Substitutions in a minibinder designed against bacterial D,D-heptose 1,7-bisphosphate phosphatase

The target was a bacterial D,D-heptose 1,7-bisphosphate phosphatase.

Target sequence: MPRAVFLDRDGVLIEDKHYLRHPDQVALLPGVPAGLERLLQAGFLPVVVSNQSGVGRGYFTEAEVDAVHARLQALLAARGIPLAHFYYCPHAPAKTPDEPGCACRKPAPGLILAAVSELGICLSDSYMIGDKRSDVGLGRAVGIPAILVTTGHGATELQRPGPTPDHVAADLDAAARWIVAREKARIRS

Starting binder sequence: MSEEERERLRAEIIKRAEALLVIIEAALRNRRKPPRVSVITPEQLEEIAREVLEEIRKIEERLKQ

Computed backbone of the complex, before any changes:
Amino acid sequence: MPRAVFLDRDGVLIEDKHYLRHPDQVALLPGVPAGLERLLQAGFLPVVVSNQSGVGRGYFTEAEVDAVHARLQALLAARGIPLAHFYYCPHAPAKTPDEPGCACRKPAPGLILAAVSELGICLSDSYMIGDKRSDVGLGRAVGIPAILVTTGHGATELQRPGPTPDHVAADLDAAARWIVAREKARIRS
Amino acid sequence: MSEEERERLRAEIIKRAEALLVIIEAALRNRRKPPRVSVITPEQLEEIAREVLEEIRKIEERLKQ
């Protein structure tokens, strides 16, 4: 059963551009190709899990989300890095606190649970990486370690209350190095 | 160029070909389901393939020098 690293898209893999909707806006963050290659070499399956509320808000379509993902795939594949699995929540957040939110908007676990079921992932050997407290909350909801990166919103998120990450890393490659080191320590113990 | 550099360039070609095969295999299996799994069009997949093949050709030209 493959083990995964679940990844937020914006602020982790690509520059966060408020309601990003066009492939031309896709720009890889520093350290992303190196970090992904490190995770792949360690035997992890990278799986994107993202909130794309712009769909439910009417700012862009699911087809536009898919086109952004295809562009990201192209940029990474041109560097020899496969990124093949993208899960996203298209829903707008609940308008009032009394309304139940959807099961798939992070930190709710629906995106990870779907990926586990469809890809046959060993969840207990998997990790979550994100730039927001909702990503840390998602890791807690499914019982996996969560790393907060300080790219994107991460530095600001650390100054706010919320779930405590298992590790804080400067970027994706630093997060990947921590995961690999942690896995080596687990195997030896 | 050294033989070590030639070996490195050959490995870079293999990595790109393997990355494209992983993407093709996923594209052939992925279906739009709740929650949303991204599904790319045949035209988008062709664009990915063209970009990968162009990078491979650049490496092949370096190997001829």

All structures and changes in binding described here were computational predictions, and none was checked by experiment.

In the first step, R36W+Q44H was predicted to bind better than the starting design. In the binder's loop, W36 gave up the arginine's salt bridge with target E62 but kept the backbone hydrogen bond to Y88, and its ring lay against P90, H91 and C104. On binder helix 2, H44 extended the glutamine's contact with target A70 to D66 and A67. Broader packing may have outweighed the lost charge pair, although this step did not separate the two substitutions. The variant became the parent sequence.

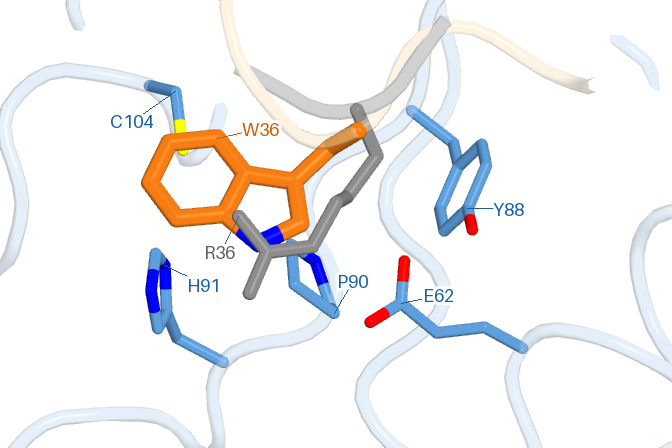
R36W is shown with target E62, Y88, P90, H91 and C104, with the old side chain in gray, the new one in orange and target residues in blue. Only one of the repeated predictions is pictured each time, with dashes for its possible hydrogen bonds; the discussion ignores those that don't recur across predictions.

A26L+E55Q was predicted to bind worse than the parent sequence and was discarded. On binder helix 1, L26 reached target H85 in addition to A84, which the alanine had already touched. On helix 2, Q55 rested on target A78 as the glutamate had. These contacts did not explain the decline.

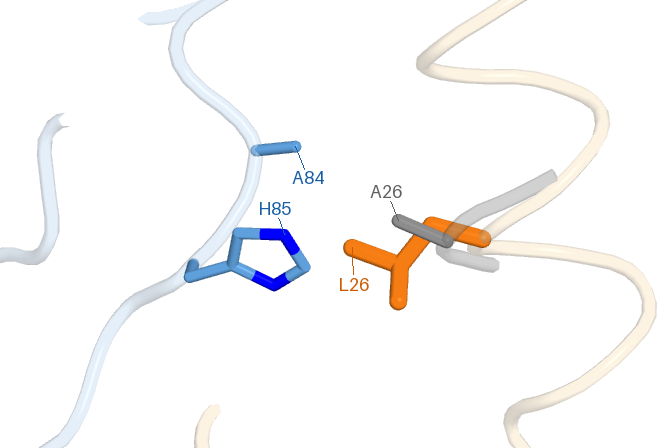
A26L is shown beside target A84 and H85.

Predicted binding was far worse with I48Y+E55H, and neither substitution was kept. From binder helix 2, I48 had packed against target Q73 and A74, whereas the tyrosine lay across A70, R71 and A74. H55 remained on target A78. Other contacts were reshuffled, with binder W36 leaving target P90 and binder H44 leaving D66. The large ring may have altered how the two helices met, but its effect could not be separated from that of H55.

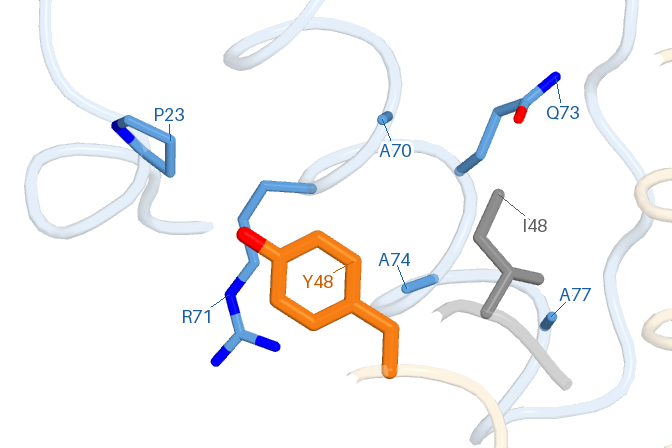
I48Y is shown among target A70, R71, Q73, A74 and A77.

K15E+A19E, both on binder helix 1, was also predicted to bind far worse and was dropped. In the parent sequence, K15 formed a salt bridge with target E37, and A19 sat against the target loop of G80, I81 and P82. The variant could not be placed reliably on the target. Plausibly, E15 repelled its former partner while E19 forced a charge into a close, largely nonpolar contact.

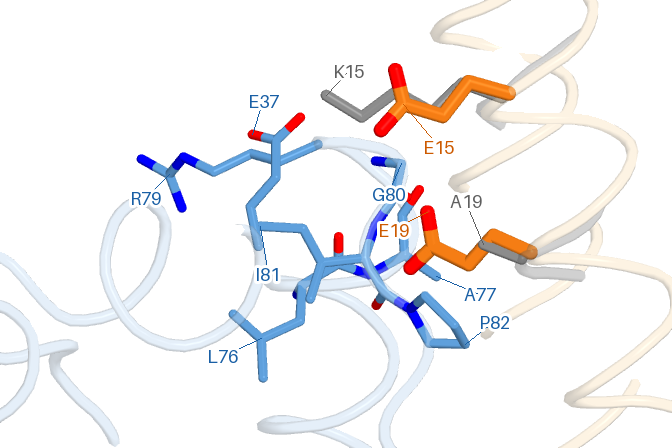
K15E+A19E, superimposed on the earlier design's pose, is shown near target E37, G80, I81 and P82.

The next step, A19V+V39D, gave far worse predicted binding, leaving the parent sequence unchanged. V19 kept the alanine's contacts and added target A77, while D39 in the binder loop retained the backbone hydrogen bond to target D66. Elsewhere, binder R16, W36 and E51 lost packing against target A78, P90 and A74, respectively. The branched valine may have been too bulky, or the new aspartate may have been unfavorable near the acidic D66.

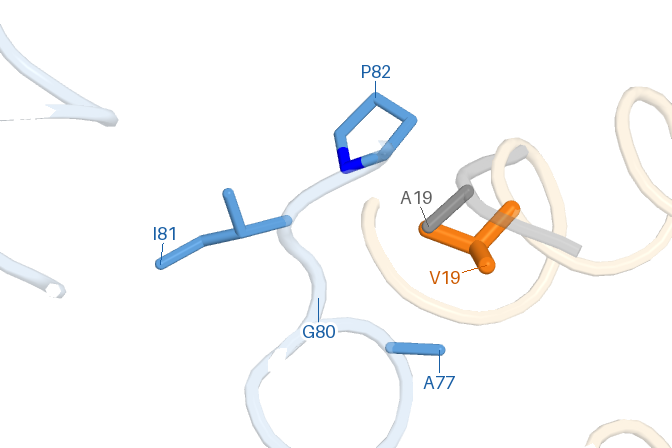
A19V is shown against target A77, G80, I81 and P82.

R16N alone was predicted to bind worse and was not retained. The arginine on binder helix 1 had stretched along target A78, R79 and G80 and hydrogen-bonded to the backbone of A78, at the end of a target helix. Asparagine made a backbone hydrogen bond to G80 instead and lost that packing. Despite a few new contacts elsewhere, the shorter side chain apparently could not replace arginine's combination of reach and hydrogen bonding.

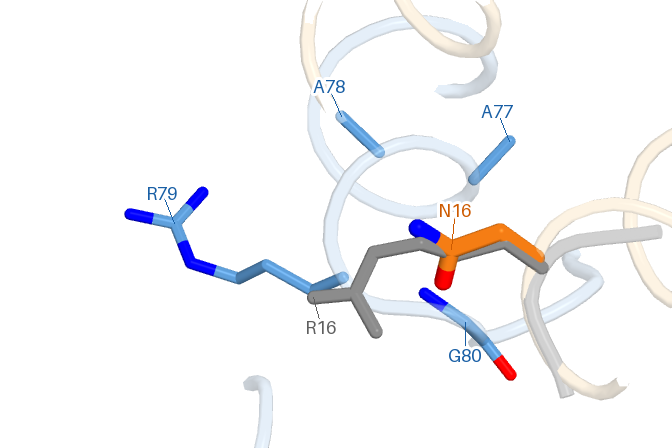
R16N is shown beside target A77, A78, R79 and G80.

With K15E+R16L, the binder was again predicted to bind worse, and the pair was set aside. E15 lost the salt bridge to target E37 and only grazed G80. L16 still touched target A78, but its side chain could not form a hydrogen bond and no longer lay along R79 and G80. The decline was milder than with K15E+A19E, suggesting that A19E had contributed to that earlier loss.

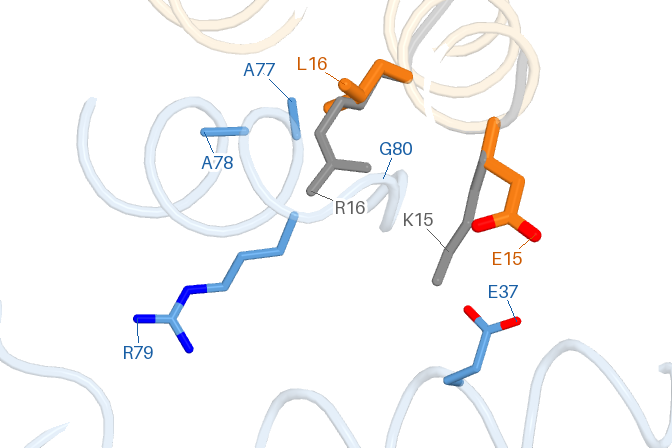
K15E+R16L is shown with target E37, A78, R79 and G80.

A19Y was predicted to bind far worse and was rejected. Where the binder's alanine had fitted against target G80, I81 and P82, tyrosine yielded no dependable model of the complex. As a single substitution, it gave more direct evidence that this site had little spare room, in keeping with the glutamate and valine variants.

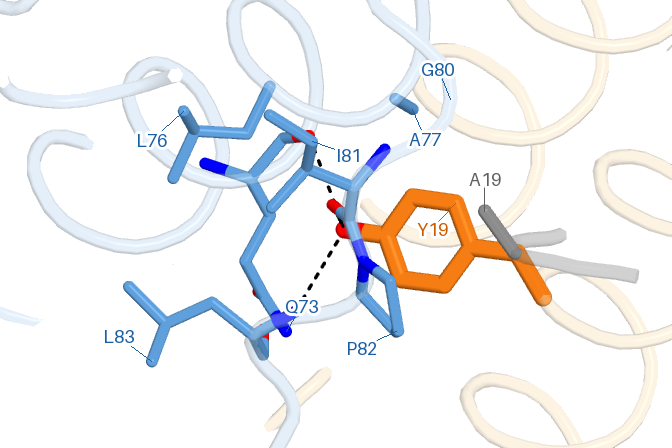
A19Y is shown near target L76, A77, G80, I81 and P82.

Worse binding was predicted for I23F, which was not carried forward. I23 on binder helix 1 had made only glancing contact with target Q73, A77, L83 and A84. Phenylalanine packed against all of these and P82, but binder R16 lost its packing on target A78, and binder A19 lost I81. The ring may have gained its own contacts at the cost of unseating the preceding turns of the helix.

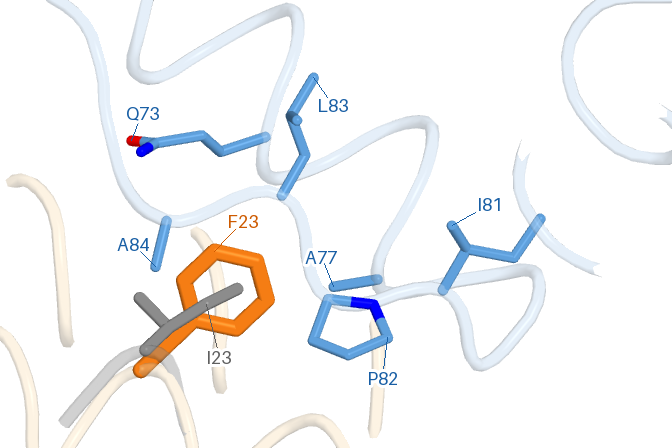
I23F is shown among target Q73, A77, P82, L83 and A84.

I48R made predicted binding far worse, so the isoleucine was kept. The binder's contact with target Q73 and A74 gave way to a complex with no well-defined arrangement. Together with the tyrosine variant, this suggested that position 48 suited a compact hydrocarbon side chain better than a large one with a polar or charged tip.

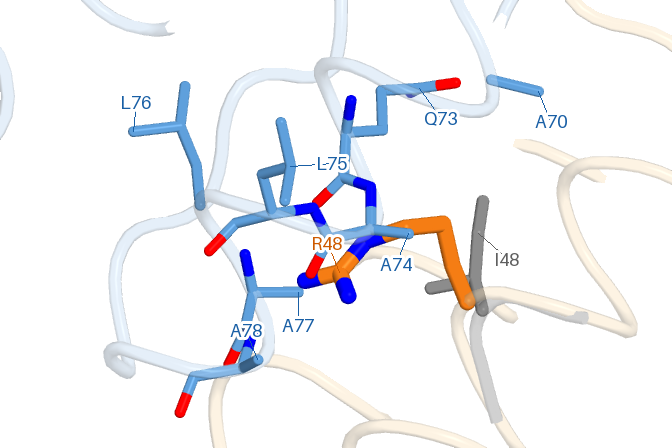
I48R, superimposed on the earlier design's pose, is shown near target A70, Q73, A74 and A77.

I23L+E47M was predicted to bind better and became the new parent sequence. L23 settled against target A84, which the isoleucine had only brushed. On binder helix 2, E47 had lacked a consistent partner, whereas M47 covered target A70 and A74. Binder I48 lost its contact with target Q73, and binder E51 lost A74. A flexible, nonpolar methionine seemed well matched to the alanine methyl groups, but the gain could not be assigned to either substitution alone.

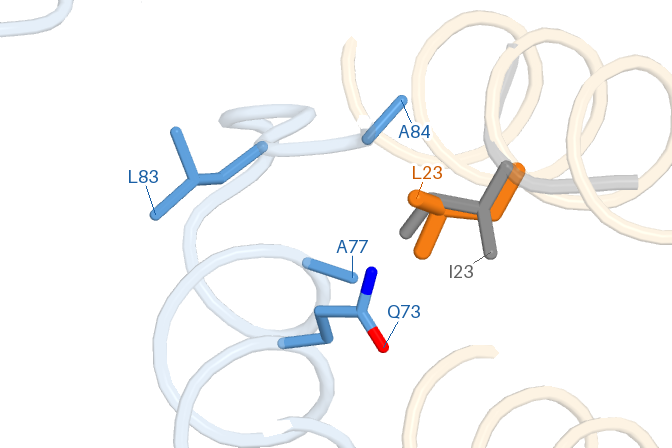
I23L is shown with target Q73, A77, L83 and A84.

W36R, which restored the original loop residue, was predicted to bind far worse and was discarded. Arginine kept the backbone hydrogen bond to target Y88 but lost the tryptophan's packing against Y88, P90, H91 and C104, and it did not recover the salt bridge with E62. This reversal isolated position 36 and supported the inference that the aromatic ring had contributed to the gain in the first step.

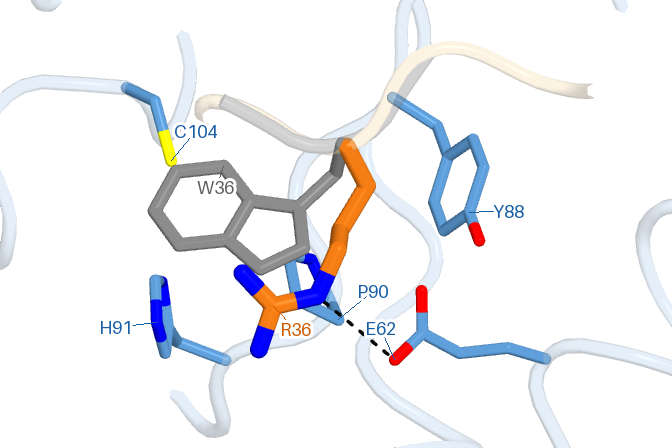
W36R is shown near target E62, Y88, P90, H91 and C104.

The combination I40Y+M47F was predicted to bind worse, and the parent sequence stood. In the binder loop, Y40 extended the isoleucine's contact with target Q73 to H69 and A70. F47 touched target R71 and A74 rather than A70 and A74, and the salt bridge between binder E51 and target R71 disappeared. The phenylalanine may have interfered with that charge pair, although a cost from the tyrosine could not be excluded.

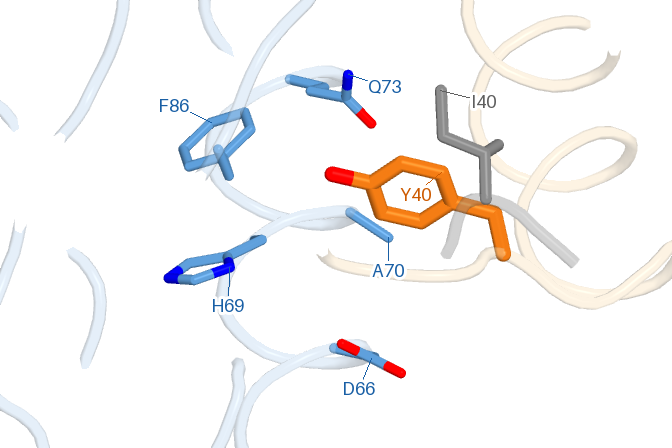
I40Y is shown beside target H69, A70 and Q73.

R29Y+S38L was predicted to bind about as well as the parent sequence and was not adopted. R29 on binder helix 1 had scarcely reached target H85, and Y29 found no lasting contact. In the loop, L38 exchanged the serine's hydrogen bonds to target D66 and H69 for packing against D66, H69 and F86, while the backbone hydrogen bond to F86 persisted. Binder V39 and I40 lost their contacts with target D66 and Q73, respectively. The new packing may have roughly offset these losses.

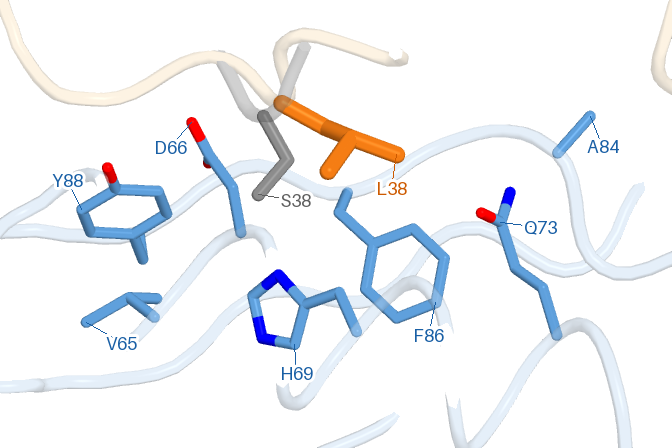
S38L is shown among target D66, H69, F86 and Y88.

K33I left predicted binding essentially unchanged, and the lysine was retained. In the binder loop, isoleucine lost the salt bridge to target E118 and made only marginal contact with it, while binder W36 gained contact with target G110. The salt bridge may have contributed little, as is common for charge pairs exposed to water, or the added packing may have compensated.

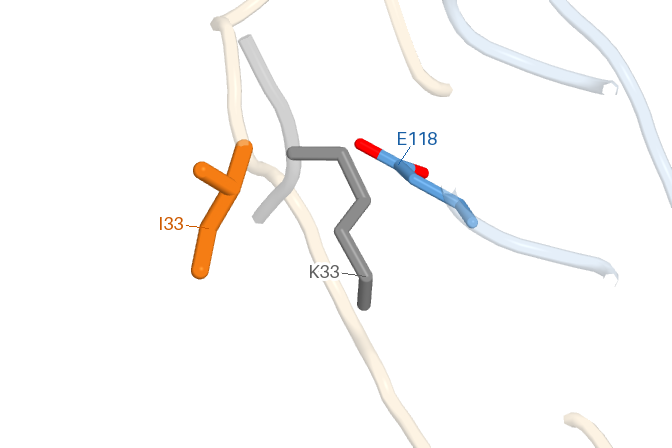
K33I is shown next to target E118.

N30Y was predicted to bind far better and was carried forward. N30, at the start of the binder loop, had made no stable contact, but the longer tyrosine hydrogen-bonded to target E118. Binder K33, previously paired with E118, now packed against target E62, formed a salt bridge with D66 and hydrogen-bonded to Y88. Binder R32 and V39 lost their interactions with target D66, and binder W36 left P90. The benefit probably reflected this reorganization of the loop as well as the tyrosine's own hydrogen bond.

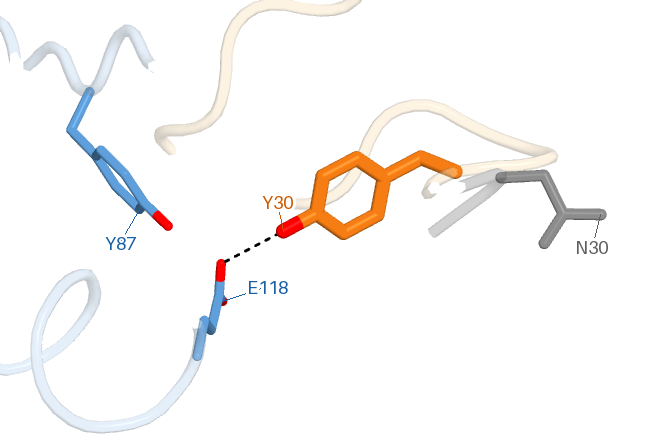
N30Y is shown with target Y87 and E118.

The best design overall carried I23L+N30Y+R36W+Q44H+E47M. It was predicted to bind far better than the starting design, and its interface was modelled with confidence.

Final binder sequence: MSEEERERLRAEIIKRAEALLVLIEAALRYRRKPPWVSVITPEHLEMIAREVLEEIRKIEERLKQ

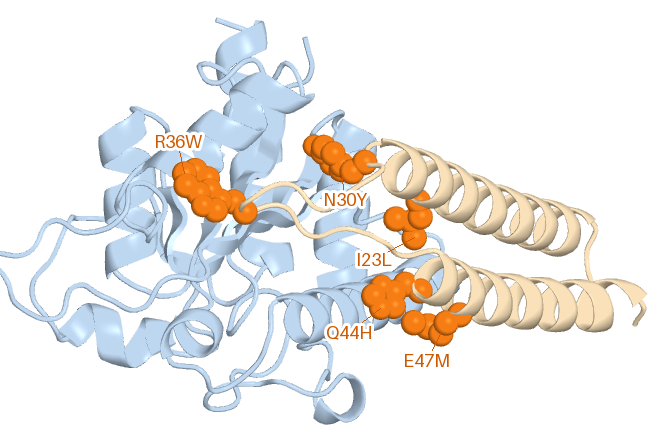
The final complex is shown with the target in pale blue, the binder in pale orange and the side chains that differ from the start as orange spheres.

In the binder loop, the predictions favored tyrosine at position 30, within reach of target E118, and tryptophan at 36, which finally packed against target C104, G110 and L111. These had the clearest support from single substitutions. The backbones of binder residues 36 and 38 paired with the target strand at Y88 and F86. Side chains at 33 and 38 appeared more tolerant, though both were varied only before N30Y rearranged the loop.

On binder helix 1, the predictions favored a small alanine at 19 against target G80, I81 and P82, a long hydrogen-bonding arginine at 16 and an aliphatic residue at 23. Lysine at 15 complemented target E37, although it was never varied alone. On helix 2, they favored isoleucine at 48 against target A74, with H44 and M47, each introduced as part of a pair, covering the neighboring surface and E51 pairing with target R71. They argued against bulk or charge at 19, arginine at 36 or 48, and aromatic rings at 23 or, less certainly, at 40, 47 and 48, where extra contacts often came at the expense of existing ones.